A surface that mixes greasy and charged side chains poses a chemical problem: a binder must cover the nonpolar parts without stranding polar groups away from water or pushing like charges together. The target here, a tetratricopeptide repeat protein from Leptospiraceae, offers such a site, with aromatic and aliphatic residues lying among acids and lysines on a largely helical face. Every structure and binding effect described here is a computational prediction, with no experimental measurement behind it.

Target sequence: MSSNSLQAQLDLAKQFFRIGDLDRAEYHTRAFLEMNENEEAYFYLGLIQNSQNKWDEALISYYKAVSINHDYGNPCNEIGVLLLRMGKDKEAIYWLKKSVRCTQNDAPHISFFNLATLYKLWNRPERSLQYLHKAMEIKKDFPEAWKMWDELKKDKNESTNAN

Starting binder, a 73-residue miniprotein: NKMEELKEKVREYVKTLSDEELEKFKDDVQEELNEQVLKLGKPAPKEELKYIDFLFAAYKIALKEIKKREEEK

Structure prediction before any mutation:
Amino acid sequence: MSSNSLQAQLDLAKQFFRIGDLDRAEYHTRAFLEMNENEEAYFYLGLIQNSQNKWDEALISYYKAVSINHDYGNPCNEIGVLLLRMGKDKEAIYWLKKSVRCTQNDAPHISFFNLATLYKLWNRPERSLQYLHKAMEIKKDFPEAWKMWDELKKDKNESTNAN
Amino acid sequence: NKMEELKEKVREYVKTLSDEELEKFKDDVQEELNEQVLKLGKPAPKEELKYIDFLFAAYKIALKEIKKREEEK
Repeated sequence: MSSNSLQAQLDLAKQFFRIGDLDRAEYHTRAFLEMNENEEAYFYLGLIQNSQNKWDEALISYYKAVSINHDYGNPCNEIGVLLLRMGKDKEAIYWLKKSVRCTQNDAPHISFFNLATLYKLWNRPERSLQYLHKAMEIKKDFPEAWKMWDELKKDKNESTNAN
Repeated sequence: NKMEELKEKVREYVKTLSDEELEKFKDDVQEELNEQVLKLGKPAPKEELKYIDFLFAAYKIALKEIKKREEEK
């Protein structure tokens, strides 16, 4: 199969994932991987498995993606989010911090936002605001980040006024 | 080959575990896999990749046994 044919198959899997057809997305991703080890394909397999609520399998796929390309920040972010859901906060923070250091990260503002969320949950609002600021510097049109910013600033002001 | 022999030993071992022990084994393998993948430098040494491949296999073996036991309930 030519390299153009292989890329077309992976592109088709991505398209099926985009429209929510997880069965076809998985089929085409796995067919691609039978012929070509690829970090992006493992990343998409992880995304598909995560959408299917197959969290342990998704984690394996994300680890595979990073083992092929350890500078690939997108799966690092997803590993962090999954580990948080599993209650493994200590492990999660290392992955989230790694994701913002990776040069290959399509959405570093999401990684900073996830760090901000973590520190908010840990009742560290100053640190949370620092990461939130970094997220909003990268993407100004980020309503979820602006909402969290306002919430943290309001809580800080109320705490100060209530002293 | 050595890798297939190691995988078979893991398959035999997980069958001897209680449900709680099997879950802990899965978590321990995940923890080790997490450490090893997180530590990888840009050029990955082939020896580290072989160990990581074993950890992937062990994790999948544990998950398969967990799923089998859940289906039997």

The binder meets the target with its second and third helices and the loop between them. Each round changes the template, meaning the best design so far, and is judged against it. The starting binder is the first template.

## Round 1: positions 53 and 56

Changing aspartate 53 to tyrosine and phenylalanine 56 to tryptophan, both in the binder's third helix, gives a design that ranks far worse. In the template, Asp53 only grazes target Lys64, while Phe56 rests against target Ile60, Tyr63 and Lys64. The variant cannot be placed reliably on the target. Larger rings may crowd this patch, though either change could be responsible.

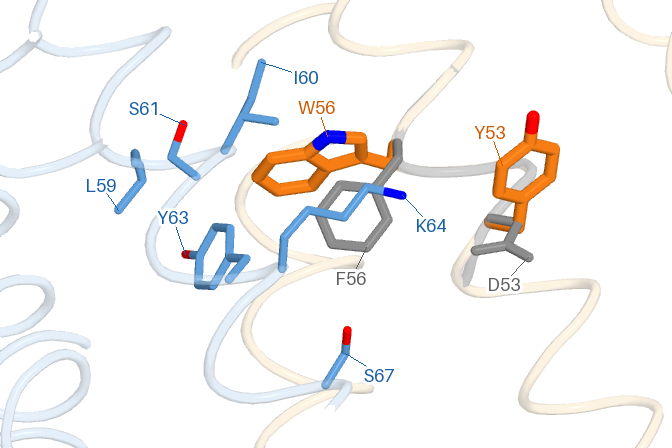
Phenylalanine 56 to tryptophan and aspartate 53 to tyrosine, overlaid on the template's pose near target Ile60, Tyr63 and Lys64, with old side chains gray, new ones orange and target residues blue. Each close-up shows one of several predicted models, with close polar atoms joined by dashes; some don't hold up in repeat predictions, and the text doesn't count them.

## Round 2: positions 26 and 59

With lysine 26 to asparagine in the second helix and tyrosine 59 to phenylalanine in the third, the binder is predicted to bind much worse. Target Asp56 ordinarily forms a salt bridge with binder Lys26 and a hydrogen bond with binder Tyr59. The changes remove the charge and the hydroxyl together, which may explain why no dependable pose emerges.

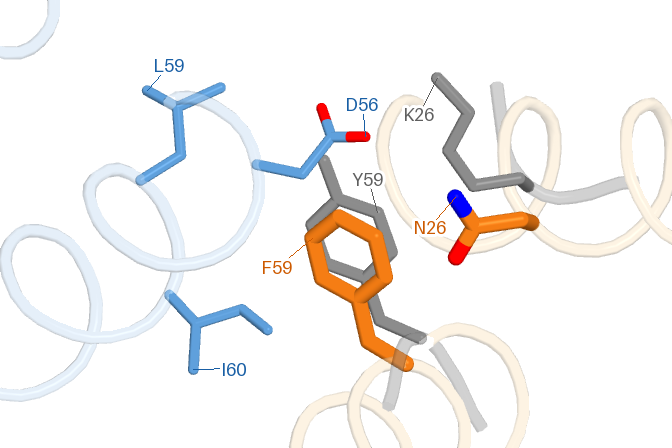
Tyrosine 59 to phenylalanine and lysine 26 to asparagine, with target Asp56, Leu59 and Ile60.

## Round 3: positions 30 and 51

Glutamine 30 to glutamate, paired with tyrosine 51 to phenylalanine, underperforms by a wide margin in silico. From the second helix, binder Gln30 hydrogen-bonds to target Tyr63, Lys88 and Glu91; binder Tyr51, in the third, makes no lasting contact. The variant's placement is uncertain. Glutamate cannot donate hydrogen bonds as an amide does and could repel target Glu91, but its effect is not isolated.

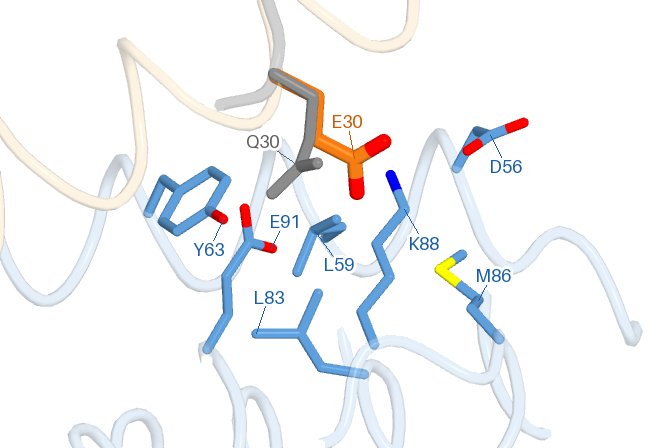
Glutamine 30 to glutamate, overlaid on the template's pose near target Tyr63, Lys88 and Glu91.

## Round 4: positions 26 and 34

The design carrying lysine 26 to histidine and asparagine 34 to alanine, both in the second helix, is inferior by the score. Binder Asn34 hydrogen-bonds to target Tyr63 and Trp95, which an alanine side chain cannot do. Histidine, shorter and mostly neutral, is an unlikely substitute in the salt bridge to target Asp56. Either loss could account for the unresolved pose.

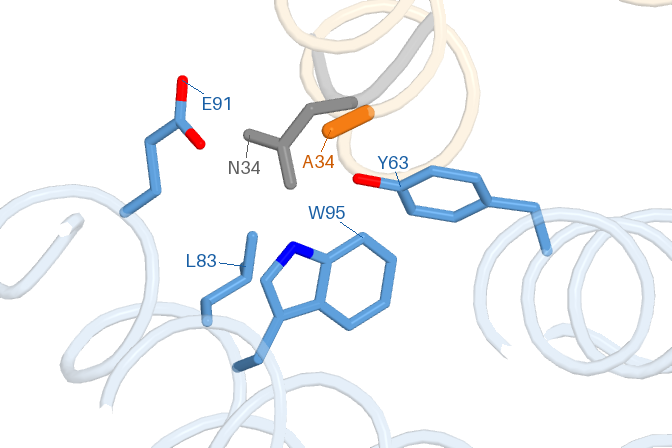
Asparagine 34 to alanine, overlaid on the template's pose near target Tyr63, Glu91 and Trp95.

## Round 5: position 34

On its own, asparagine 34 to phenylalanine ranks worse. A ring might seem a natural neighbor for target Tyr63 and Trp95, yet the model finds no convincing complex. Phenylalanine gives up the amide's hydrogen bonds and brings bulk against target Glu91, suggesting that this spot prefers something compact and polar.

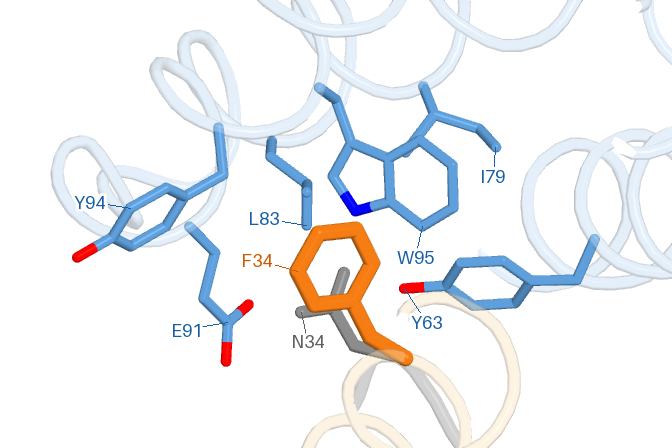
Asparagine 34 to phenylalanine, overlaid on the template's pose near target Tyr63, Glu91 and Trp95.

## Round 6: position 42

Lysine 42 to glutamine, in the binder's loop, leaves the ranking essentially unchanged. Glutamine leans on target His70 as lysine did, so the positive charge appears dispensable. The template is retained.

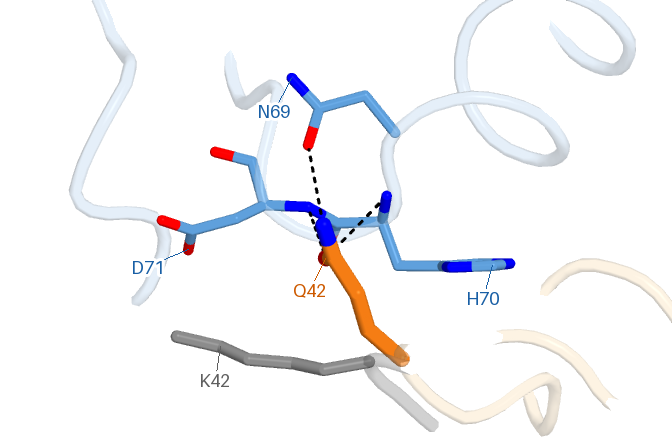
Lysine 42 to glutamine, with target Asn69, His70 and Asp71.

## Round 7: position 63

After leucine 63 to lysine in the third helix, the binder is predicted to bind better. The leucine lay against target Asp56, whereas the lysine just brushes target Glu57. Elsewhere, binder Leu40 gains a backbone hydrogen bond to target Lys98, binder Gln30 loses its bonds to target Tyr63 and Lys88, and binder Asn34 stops pressing on target Glu91.

A positive charge may suit this acidic edge, but no salt bridge appears and the contacts do not clearly explain the gain. This design becomes the template.

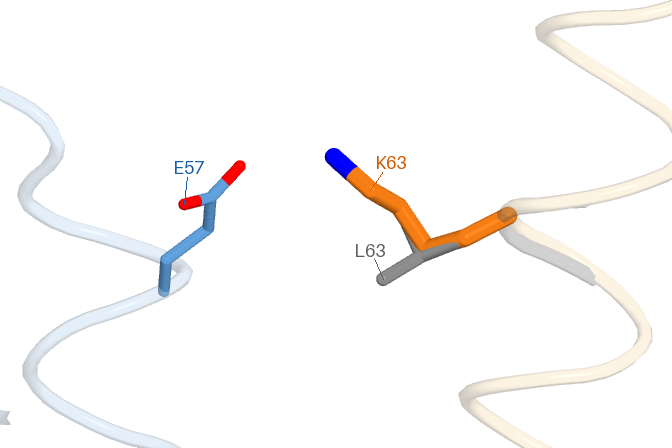
Leucine 63 to lysine near target Glu57, with the old binder overlaid on the new pose.

## Round 8: position 34

Asparagine 34 to aspartate is greatly inferior by the score. The amide hydrogen-bonds to target Tyr63 and Trp95; with a carboxylate in its place, no reliable pose remains. Since the shapes are nearly identical, the likely trouble is a partly buried negative charge near target Glu91.

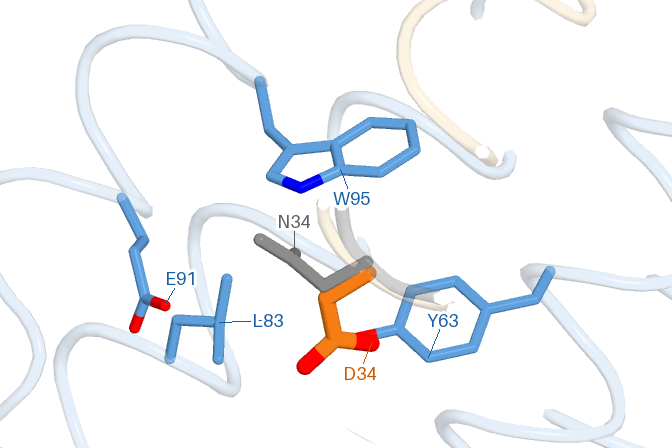
Asparagine 34 to aspartate, overlaid on the template's pose near target Tyr63, Glu91 and Trp95.

## Round 9: positions 38 and 59

Together, leucine 38 to isoleucine in the second helix and tyrosine 59 to isoleucine in the third rank much worse. Binder Leu38 nestles against target Tyr94, Trp95 and Lys98, and binder Tyr59 covers target Ile60. Isoleucine is hydrophobic too, but branches next to the backbone and may fit either spot poorly. The variant has no trustworthy placement.

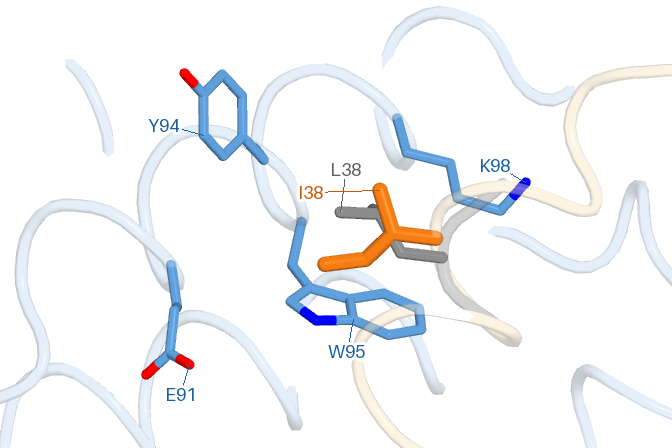
Leucine 38 to isoleucine, overlaid on the template's pose near target Tyr94, Trp95 and Lys98.

## Round 10: positions 48 and 63

Glutamate 48 to alanine with lysine 63 to leucine, both in the third helix, outperforms the template in silico. The restored leucine again lies against target Asp56, as binder Lys26 now does. Binder Gln30 recovers its contact with target Leu59 and its hydrogen bond to target Tyr63, while binder Leu40 loses its backbone bond to target Lys98.

This new template differs from the start only by Ala48, which points to a benefit from that change. Neither side chain at 48 touches the target steadily, so the contacts supply no reason; alanine's preference for helices is one possibility.

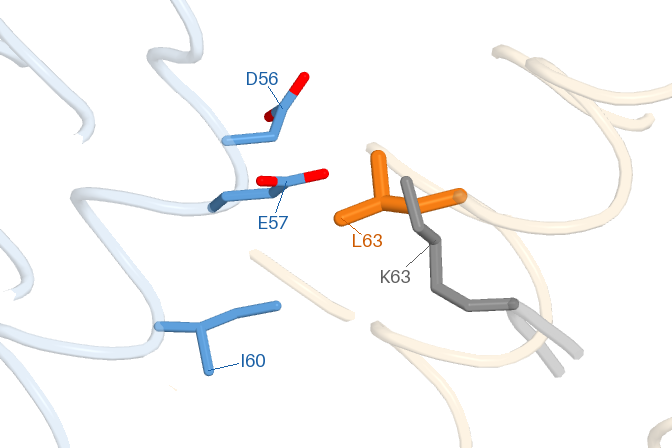
Lysine 63 to leucine, with target Asp56, Glu57 and Ile60.

## Round 11: position 34

In the new template, asparagine 34 to aspartate is predicted to bind far worse. The amide's hydrogen bonds to target Tyr63 and Trp95 and its contact with target Glu91 again give way to an uncertain pose. The same result in a second background strengthens the inference that an acid is unwelcome here.

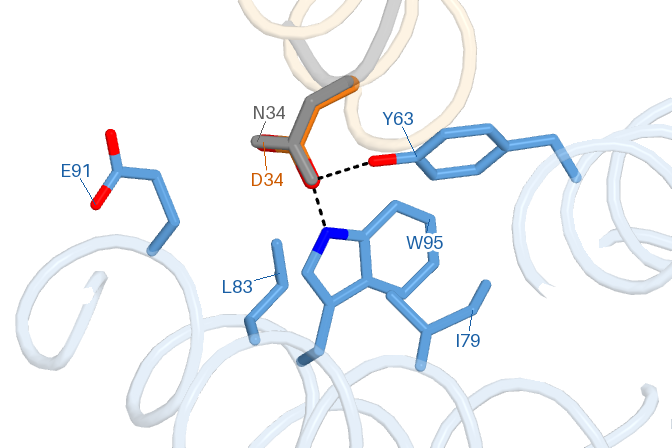
Asparagine 34 to aspartate, with target Tyr63, Leu83, Glu91 and Trp95.

## Round 12: positions 38 and 56

Combining leucine 38 to valine with phenylalanine 56 to proline underperforms severely in silico. Valine may be too short to reach target Tyr94 and Trp95 as leucine does. Proline removes the ring that covers target Ile60, Tyr63 and Lys64, and probably distorts the binder's third helix. No credible complex results, and the two effects cannot be separated.

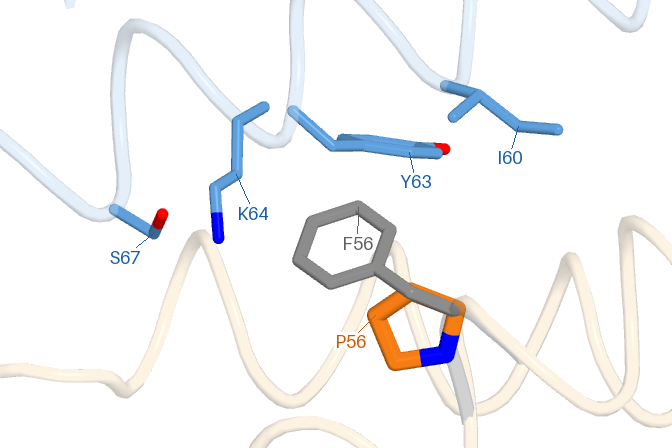
Phenylalanine 56 to proline, overlaid on the template's pose near target Ile60, Tyr63 and Lys64.

## Round 13: position 40

The loop change leucine 40 to aspartate ranks far below the template. The leucine sits against target Ser67, while the aspartate variant has no well-defined position. Shielding a carboxylate from water is costly, so this contact may need a nonpolar side chain.

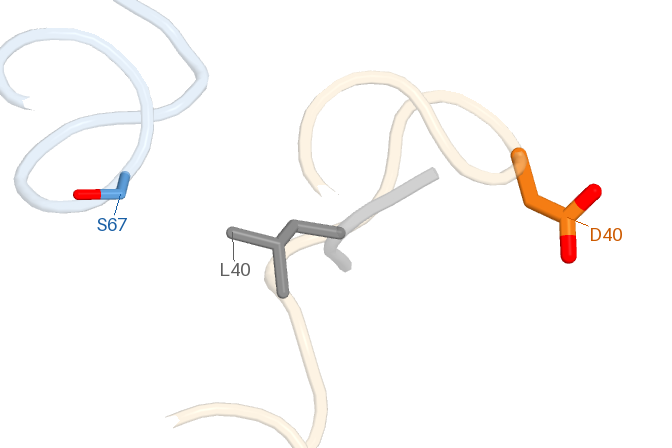
Leucine 40 to aspartate, overlaid on the template's pose near target Ser67.

## Round 14: positions 26 and 42

Lysine 26 to alanine plus lysine 42 to tyrosine is far inferior by the score. Alanine cannot keep the salt bridge to target Asp56, and tyrosine puts a bulky ring where the loop meets target His70. The pose becomes unreliable. Position 42 tolerated glutamine, which casts suspicion on the lost bridge without clearing the tyrosine.

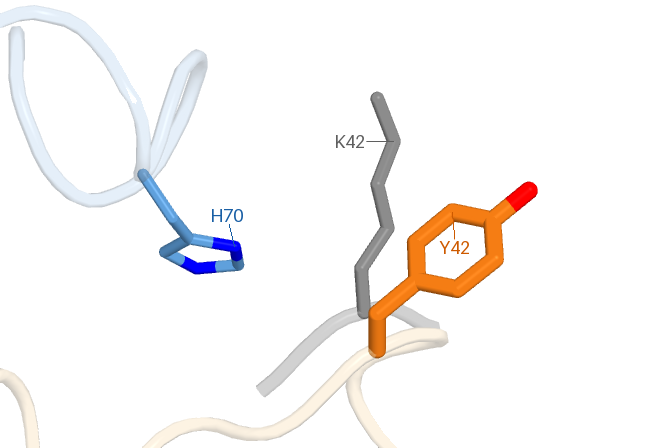
Lysine 42 to tyrosine, with target His70.

## Round 15: position 60

Lysine 60 to proline yields a design predicted to bind much worse. The binder's lysine lies along target Ile60, and the variant finds no convincing placement. Proline lacks the backbone NH that a helix needs, so damage to the third helix may matter more than the lost contact.

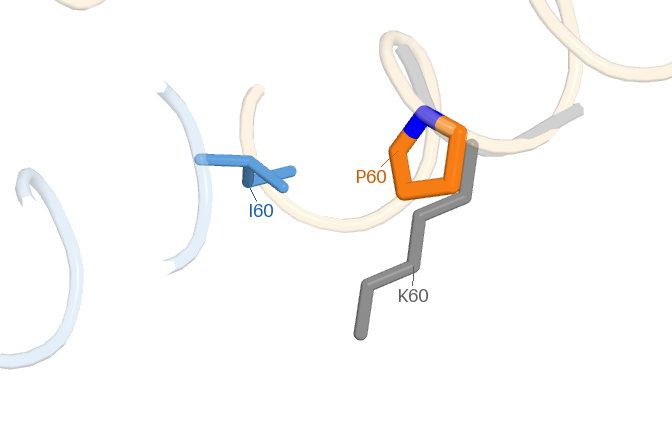
Lysine 60 to proline, with target Ile60.

## Round 16: positions 26 and 37

With lysine 26 to glutamate and valine 37 to threonine, both in the second helix, the design ranks far worse. Glutamate turns an attraction to target Asp56 into a likely repulsion. Threonine keeps valine's shape but introduces a hydroxyl among target Tyr63, Val66 and Trp95. Either could explain why the complex is no longer modelled reliably.

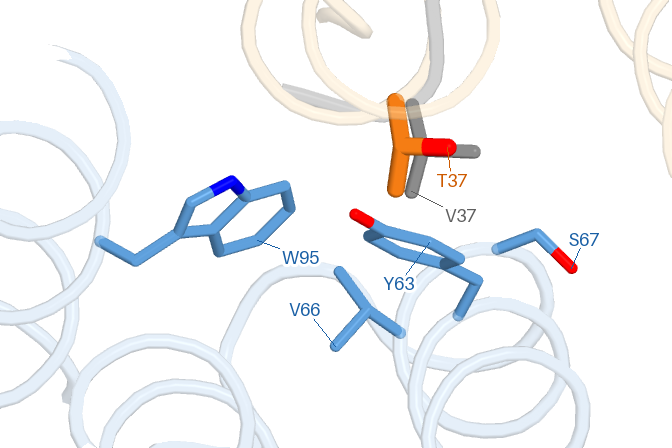
Valine 37 to threonine, with target Tyr63, Val66, Ser67 and Trp95.

## Round 17: position 34

Asparagine 34 to leucine underperforms in silico. The binder adopts a different pose, with Leu34 against target Asp11 and Leu12, away from the asparagine's partners, target Tyr63, Glu91 and Trp95. Leucine is close to asparagine in size, so the shift suggests that hydrogen bonding here helps define the original pose.

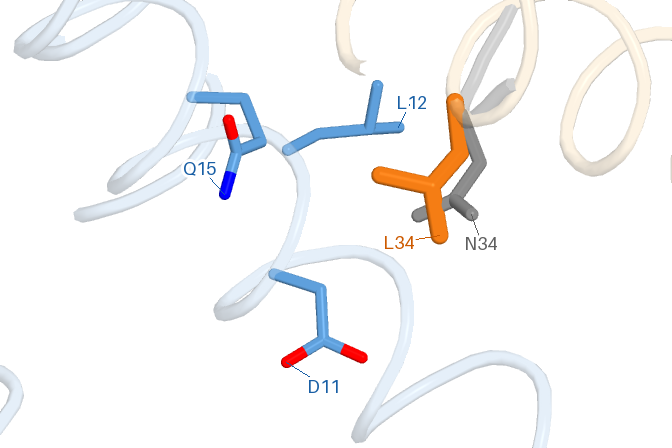
Asparagine 34 to leucine near target Asp11, Leu12 and Gln15, with the old binder overlaid on the new pose.

## Round 18: positions 30 and 42

Glutamine 30 to proline alongside lysine 42 to methionine is predicted to bind far worse. Proline cannot reproduce the hydrogen bonds to target Tyr63 and Lys88 and may kink the binder's second helix. Methionine seems a milder change beside target His70, though the uncertain pose cannot be pinned on proline alone.

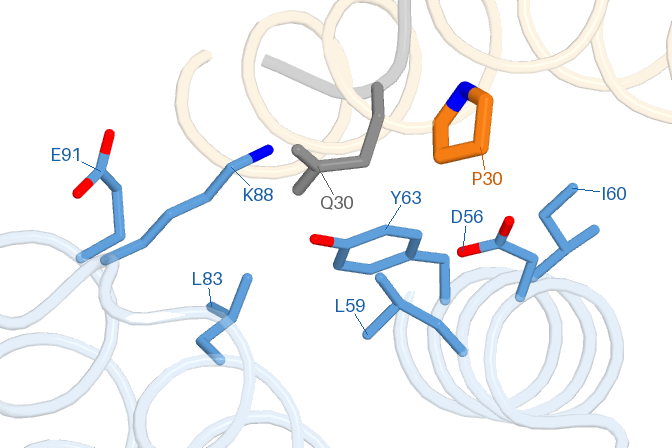
Glutamine 30 to proline, with target Leu59, Tyr63, Lys88 and Glu91.

## Round 19: positions 34 and 69

Asparagine 34 to serine, together with arginine 69 to asparagine in the third helix, is far superior by the score. Serine keeps the hydrogen bonds to target Tyr63 and Trp95 and adds one to target Glu91, though it no longer presses on the tryptophan ring. Binder Leu38 regains contact with target Lys98, and binder Glu31 no longer sits close to the like-charged target Glu91.

A small, neutral hydroxyl that both donates and accepts hydrogen bonds plausibly suits this spot. Position 69 has no steady target contact before or after, but neither change was tried alone, so they share the credit. Both are kept.

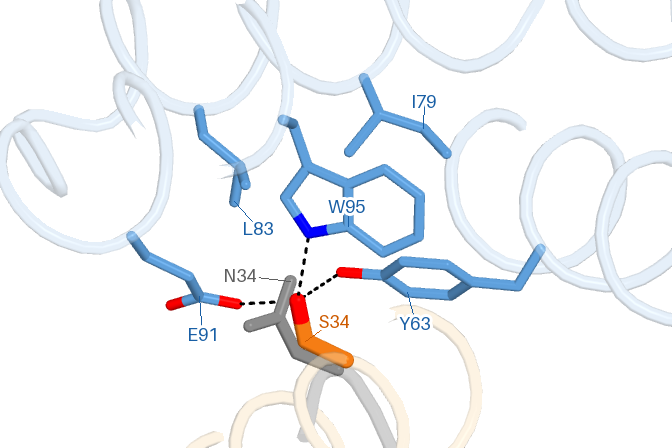
Asparagine 34 to serine, with target Tyr63, Glu91 and Trp95.

## What the predictions favor

The best design is that of round 19, carrying Ser34, Ala48 and Asn69. It ranks far better than the start, and its interface is modelled with confidence.

Final sequence: NKMEELKEKVREYVKTLSDEELEKFKDDVQEELSEQVLKLGKPAPKEALKYIDFLFAAYKIALKEIKKNEEEK

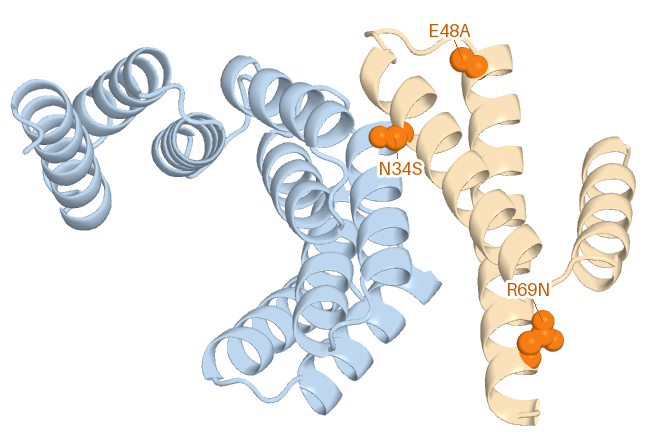
The final complex, with the target pale blue, the binder pale orange and side chains that differ from the start as orange spheres.

At the center, the predictions favor neutral hydrogen-bonding side chains: binder Ser34 facing target Tyr63, Glu91 and Trp95, and binder Gln30 facing target Tyr63, Lys88 and Glu91. Around them, they favor fitted nonpolar packing, with binder Leu33 on target Tyr63, Val37 on target Val66 and Trp95, Leu38 on target Tyr94, Trp95 and Lys98, Leu40 on target Ser67 and His70, and Phe56 on target Ile60, Tyr63 and Lys64.

At the edges, target Asp56 is met by the charge of binder Lys26 and the hydroxyl of binder Tyr59, while binder Asp27 pairs with target Lys88. Binder positions 42 and 63 allow some variation. Many of the other preferences rest on paired changes and remain tentative. The predictions argue most directly against acids at binder positions 34 and 40, large hydrophobic residues at 34, and proline within the contacting helices.